A binder for this site must pair with exposed strands, cover nonpolar side chains, and accommodate the charged and polar groups of neighboring loops. The target is an immunoglobulin subtype domain-containing protein from Cyprinidae, possibly a single domain of it, and the binder is a nanobody. All structures and binding effects here are computed and would need confirmation by experiment.

Target sequence: MKNVVDEYEITVKTGKPLKMSVLFPNADKVEKNSSGAWREVWSRTDGVQSDRLNVTDGNLIIKAFTASDAGTYRVLDSKEKTLITVTVTGEKLRFVEMLFIKHLDS

Starting nanobody: QVQLQESGGGLVAAGGSLRLSCAASGNISSINLMGWYRQAPGKERELVASIARGGSTDYADSVKGRFTISRDNAKNTVYLAMASLKPEDTAVYYCAAWTVKVSPSESNNLLGHLYWGQGTQVTVSS

Computed backbone of the complex, before any changes:
Amino acid sequence: MKNVVDEYEITVKTGKPLKMSVLFPNADKVEKNSSGAWREVWSRTDGVQSDRLNVTDGNLIIKAFTASDAGTYRVLDSKEKTLITVTVTGEKLRFVEMLFIKHLDS
Amino acid sequence: QVQLQESGGGLVAAGGSLRLSCAASGNISSINLMGWYRQAPGKERELVASIARGGSTDYADSVKGRFTISRDNAKNTVYLAMASLKPEDTAVYYCAAWTVKVSPSESNNLLGHLYWGQGTQVTVSS
């Protein structure tokens, strides 16, 4: 599947970091859509809206990706215009990778 | 890699006009935002104007109504038209480009990078 201008599609494995360098200097907010409604997850004024997200140096970061983090993220400027759209889908870890994670956690 | 080449700086009287140019080359398809920063002596570098790939523009409050950022896609060049210049606009002006691309690695993350030009001096005399 090809990316359209300013639209990206990425796949992230469960338990791995998601890092998106999408908080451009003119970025004002980020919204997420995973169930048909857009919800704010970050704004320049209020910061991150959940314990799942971190922001560092213009990066929106989820330390350990889960299925609930999947969805479409859009970055908006102060005029509510979309700067970038990212569709994030989850990919399950292979059986061998799952065993390594369980070993490290136990 | 993205390379940025600025031109158009110089000395101008207060109330005058200048147009800065920034030509981009290299992996230009990955550029999502271009802009201009400036740094006056003893001050931090500040964002002056930006233009997104889709055409949306943004300006610092101190330059709104006087400066206009625009883009010529055929030349991969961004311009900053500066009018009604003030001595306070005296600074080194830097072109900047923000790139984003999907990492080919296992994480499939969006990786960003900020590229800078070498700067061009603008001096506004009273």

Numbering is sequential along each chain rather than by an antibody scheme. Every change is made in the binder, and each variant is built on and compared with the incumbent, the best design so far.

## Variant 1

Leu33Ile, Ala52Ile and Arg53Ile are combined. Leu33 rests against target Phe24, Pro25 and Asn26, Ala52 grazes target Leu83, and Arg53 contacts target Val5 and forms a salt bridge with target Asp6. The changes are predicted to compromise affinity. No reliable pose emerges, so the cause cannot be located.

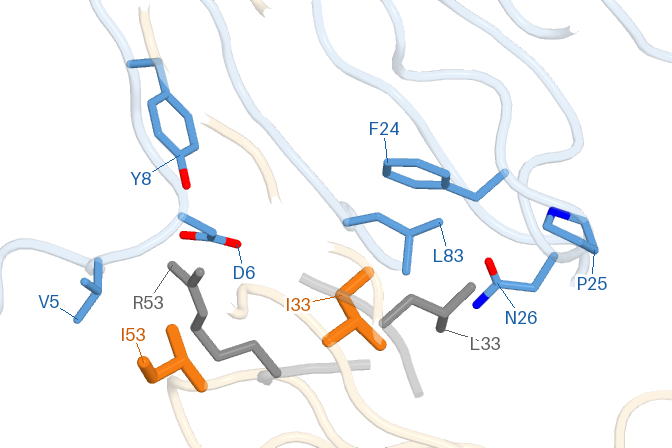
Leu33Ile and Arg53Ile near target Asp6, Phe24 and Asn26, with old side chains gray, new ones orange and target residues blue. These views use one predicted model apiece and draw its polar contacts as dashes; only those that persist from model to model count as bonds in the text.

## Variant 2

Leu33Ile is paired with Arg53Val, again replacing the residues beside target Phe24 and Asp6. Predicted binding drops sharply, and the pose is uncertain. Both replacements branch close to the backbone and may fit poorly, but neither is isolated.

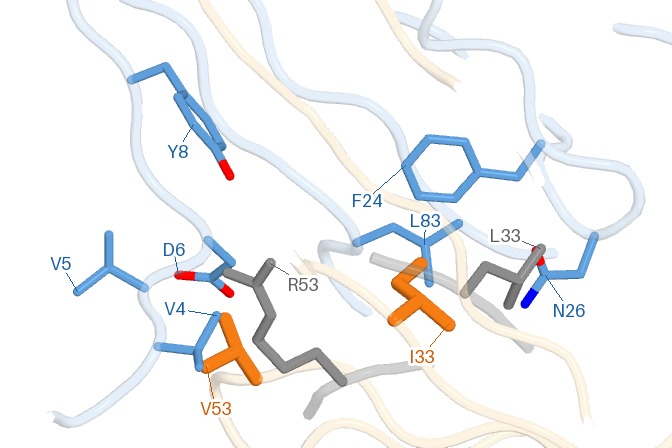
Leu33Ile and Arg53Val near target Val5, Asp6 and Phe24.

## Variant 3

Asn32Tyr replaces a CDR1 amide that hydrogen-bonds to target Asp6 and Tyr8 and touches target Phe24. The modelled hold loosens. Tyrosine lies against target Asp6, Phe24 and Leu83, but the hydrogen bonds vanish, as do some contacts elsewhere. Added surface apparently cannot repay the lost polar pairing.

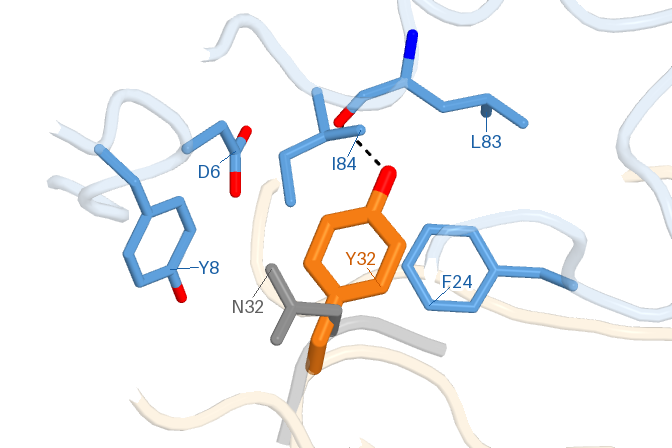
Asn32Tyr among target Asp6, Tyr8, Phe24 and Leu83.

## Variant 4

Ser56Thr adds a methyl group to a CDR2 residue that hydrogen-bonds to target Asp77. The change compromises predicted affinity. Threonine keeps a hydroxyl, so crowding is plausible, though no dependable pose exists to show it.

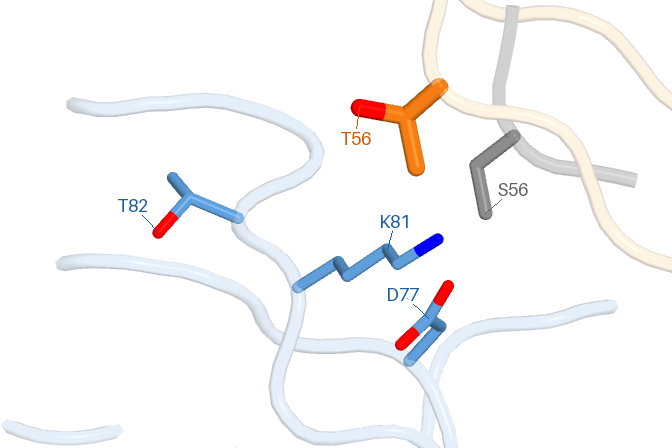
Ser56Thr near target Asp77 and Lys81.

## Variant 5

Val102His alters a CDR3 residue resting on target Ile10. Computed binding drops, without a trustworthy pose. A larger, polar ring may be a poor partner for this aliphatic side chain.

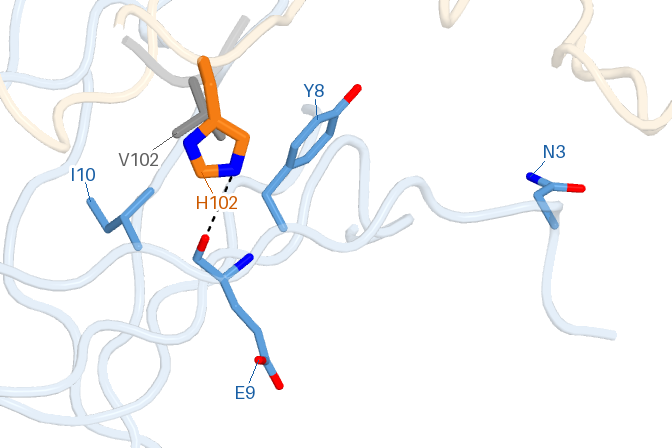
Val102His near target Tyr8 and Ile10.

## Variant 6

Ser56Arg and Asp58Arg replace the binder's contacts with target Asp77 and Asn26, respectively. With both present, the hold is expected to loosen greatly. The complex cannot be modelled with confidence; long cationic side chains may overfill this polar region.

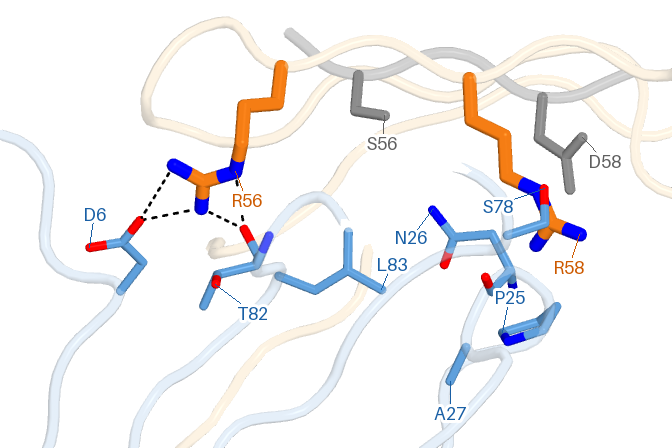
Ser56Arg and Asp58Arg near target Pro25, Asn26 and Ser78.

## Variant 7

Trp98Phe, Leu111Thr and Gly112Ser all fall in CDR3. Trp98 covers target Pro25, Leu111 brushes target Ser21, and the Gly112 backbone hydrogen-bonds to that serine. Together they severely compromise predicted affinity and leave the pose unresolved. A smaller ring or the loss of glycine's flexibility could be responsible.

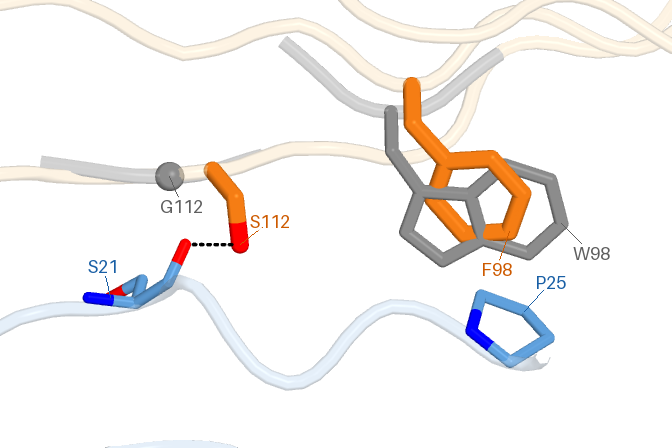
Trp98Phe and Gly112Ser with target Ser21 and Pro25.

## Variant 8

Ala52Ser, Asn109Gln and Leu114Ile come together. Ala52 skims target Leu83, Asn109 touches target Lys19 and hydrogen-bonds to its backbone, and Leu114 has no steady contact. Predicted binding rises, and this variant becomes the incumbent.

Gln109 stays against Lys19 without the hydrogen bond, while Ser52 and Ile114 remain peripheral. Binder Val100 gains target Ile84, and binder Asn108 loses target Thr11. These shifts do not clearly explain the gain or single out one change.

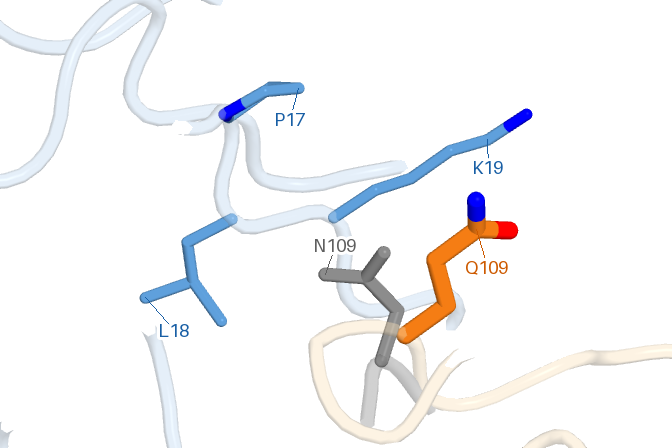
Asn109Gln beside target Pro17, Leu18 and Lys19.

## Variant 9

Ser103Asp puts a charge on a CDR3 position with no lasting target contact. The modelled hold stays about the same, and the incumbent remains. Aspartate also finds no partner, probably because it faces solvent.

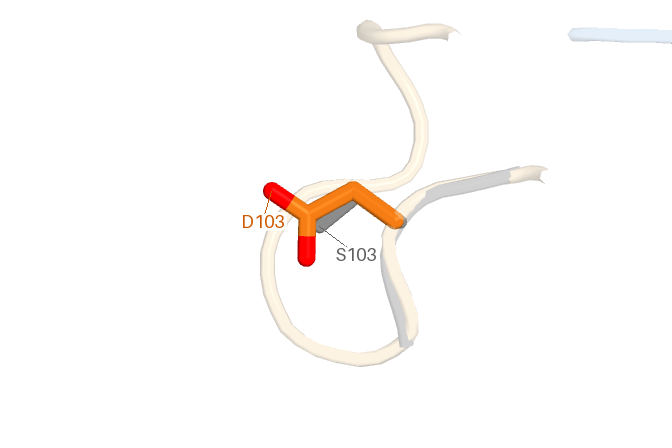
Ser103Asp, with no target residue close enough to be drawn.

## Variant 10

Gly54Asp adds a side chain to a CDR2 residue lacking steady target contact. It is predicted to compromise affinity. Aspartate forms a salt bridge with target Lys81, but binder Gly112 loses its hydrogen bond to target Ser21. The new pair may come at the price of a shifted binder or a strained loop.

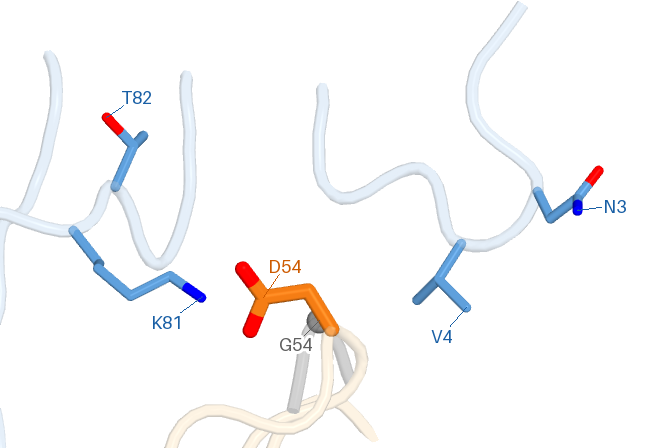
Gly54Asp near target Val4 and Lys81.

## Variant 11

Leu111Thr is combined with His113Tyr in CDR3. Leu111 only grazes target Ser21, and His113 makes no regular contact. Computed binding rises, and both changes enter the incumbent.

Neither residue gains a contact, and binder Leu33 loses target Phe24, so the contacts leave the improvement unexplained. Thr111 is tolerated here, which points suspicion in variant 7 toward the other changes.

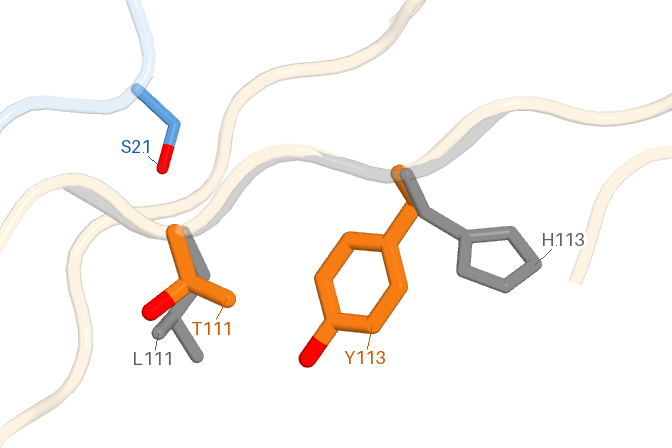
Leu111Thr and His113Tyr near target Ser21.

## Variant 12

Arg53Ser removes the side chain that lies against target Asp6 and forms a salt bridge with it. The predicted hold is essentially unchanged, so the incumbent keeps arginine. Serine touches target Val4 instead. The salt bridge appears dispensable, as exposed ion pairs often are when water competes for them.

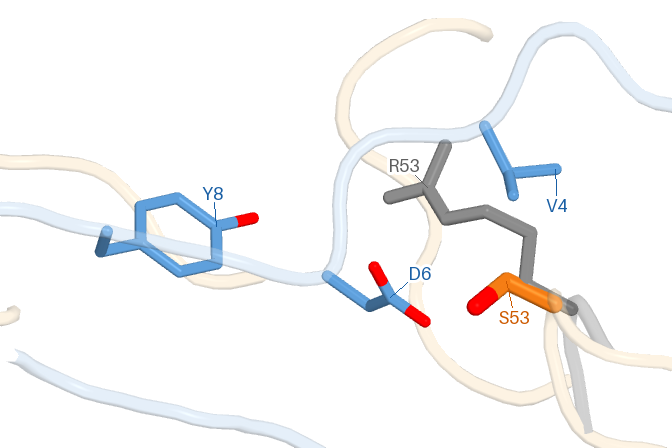
Arg53Ser near target Val4, Asp6 and Tyr8.

## Variant 13

Asn32Tyr returns with Ser50Thr and Ser52Asp. Asn32 bonds to target Asp6 and Tyr8, while the serines lightly touch target Asn26 and Leu83, respectively. The combination greatly compromises predicted affinity.

Tyr32 hydrogen-bonds to the Leu83 backbone, Asp52 pairs with target Lys81, and Thr50 stays marginal. However, the Asn32 bonds disappear, along with the bond from binder Ser56 to target Asp77. The new interactions seem a poor exchange, although blame cannot be divided.

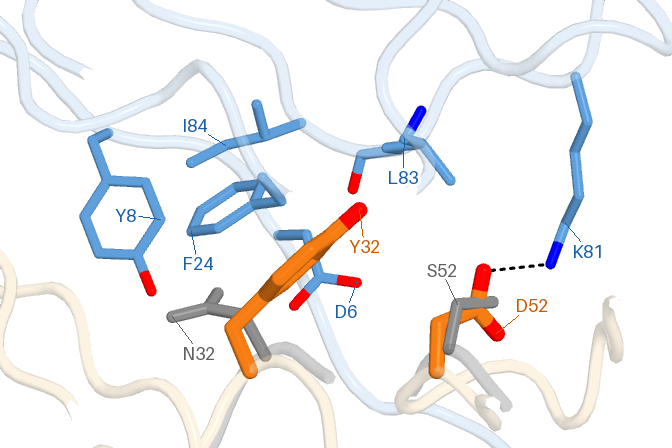
Asn32Tyr and Ser52Asp near target Asp6, Tyr8, Lys81 and Leu83.

## Variant 14

Arg53Ile, now alone, replaces the salt-bridge partner of target Asp6. Modelled binding drops. Isoleucine contacts target Val4, Val5 and Asp6, and binder Asn32 loses its hydrogen bond to Asp6. Since serine is tolerated, the likely cost is nonpolar bulk disturbing that bond rather than the missing charge.

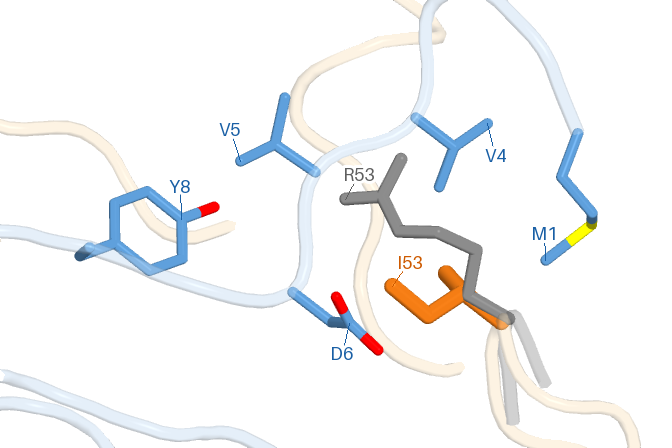
Arg53Ile against target Val4, Val5 and Asp6.

## Variant 15

Asp58Asn neutralizes a CDR2 side chain lying against target Asn26. The hold is predicted to tighten, and this variant becomes the incumbent.

Asn58 keeps that contact, while binder Ser50 and Ser56 gain hydrogen bonds to Asn26. Contacts from binder Ser56 to target Lys81 and binder Thr57 to target Lys79 lapse. A neutral amide of similar size probably lets the loop settle around Asn26.

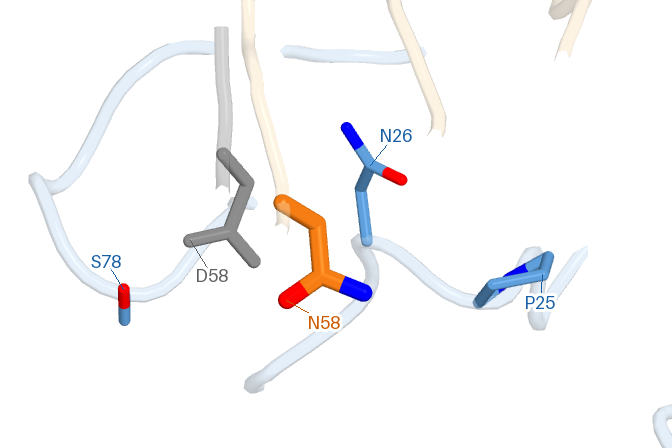
Asp58Asn near target Pro25, Asn26 and Ser78.

## Variant 16

Ile28Thr and Leu33Ala alter CDR1. Ile28 has no steady contact, whereas Leu33 covers target Pro25 and Asn26. The pair compromises computed affinity. Thr28 remains uninvolved, and Ala33 touches only target Phe24, suggesting that the lost cover matters.

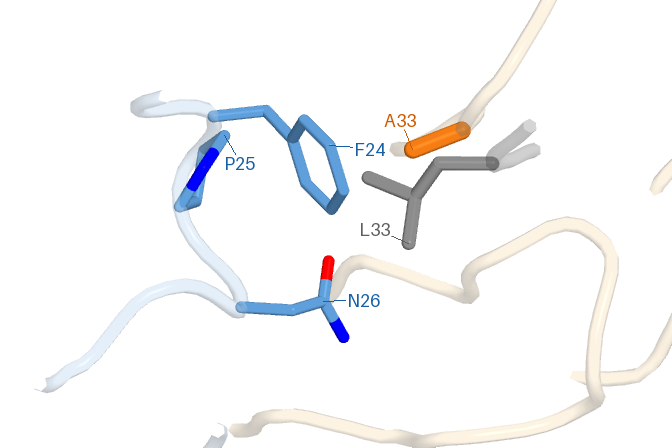
Leu33Ala, accompanied in this variant by Ile28Thr, near target Phe24, Pro25 and Asn26.

## Variant 17

Leu33Ala by itself shortens the side chain over target Pro25 and Asn26. Predicted binding drops. Alanine again reaches only target Phe24, which binder Val100 now ceases to touch. The truncation suffices for a loss, probably by leaving this loop poorly covered.

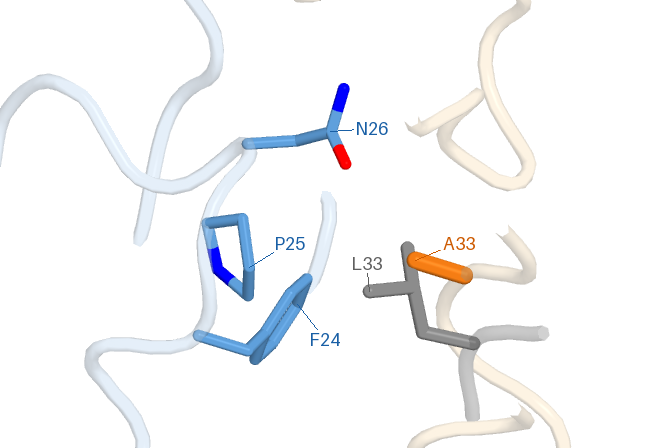
Leu33Ala alone beside target Phe24, Pro25 and Asn26.

## What the target wants

The best design is variant 15, which carries Ala52Ser, Asp58Asn, Asn109Gln, Leu111Thr, His113Tyr and Leu114Ile. Its interface is modelled with confidence, and its predicted binding is far better than that of the starting nanobody.

Final nanobody: QVQLQESGGGLVAAGGSLRLSCAASGNISSINLMGWYRQAPGKERELVASISRGGSTNYADSVKGRFTISRDNAKNTVYLAMASLKPEDTAVYYCAAWTVKVSPSESNQLTGYIYWGQGTQVTVSS

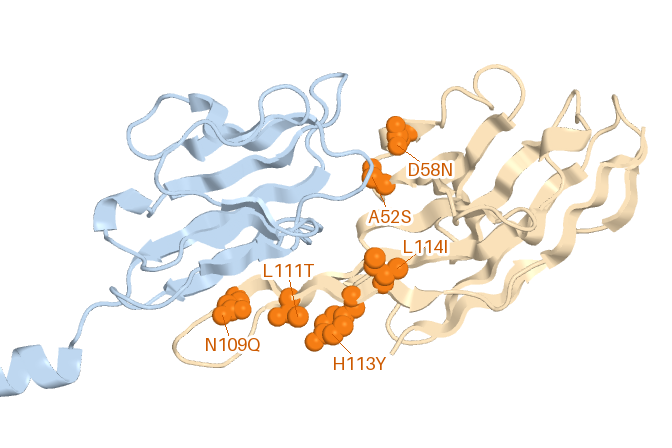
The final complex, with the target pale blue, the binder pale orange and side chains that differ from the start as orange spheres.

The predictions favor a nonpolar CDR3 laid along the target's strands. Binder Leu110, never varied, pairs its backbone with target Lys19 and Ser21 and nestles against target Tyr8, Ile10, Met20 and Val86. Binder Gly112 also bonds to Ser21, and binder Val102 supplies an aliphatic partner for Ile10. The target's Phe24 and Pro25 patch is covered by binder Leu33, Leu47, Trp98 and Val100, with leucine preferred to alanine at position 33.

Around this core, the models favor compact, neutral polar side chains on the binder: Asn32 for target Asp6 and Tyr8, and Ser50, Ser56 and Asn58 around target Asn26, with Ser56 also reaching target Asp77. Binder position 53 accepts arginine or serine, and position 103 tolerates aspartate.

The predictions disfavor tyrosine at binder position 32, isoleucine at 53, threonine at 56, histidine at 102, and paired arginines at 56 and 58. They also discourage adding a salt bridge to target Lys81 when established hydrogen bonds are lost in exchange.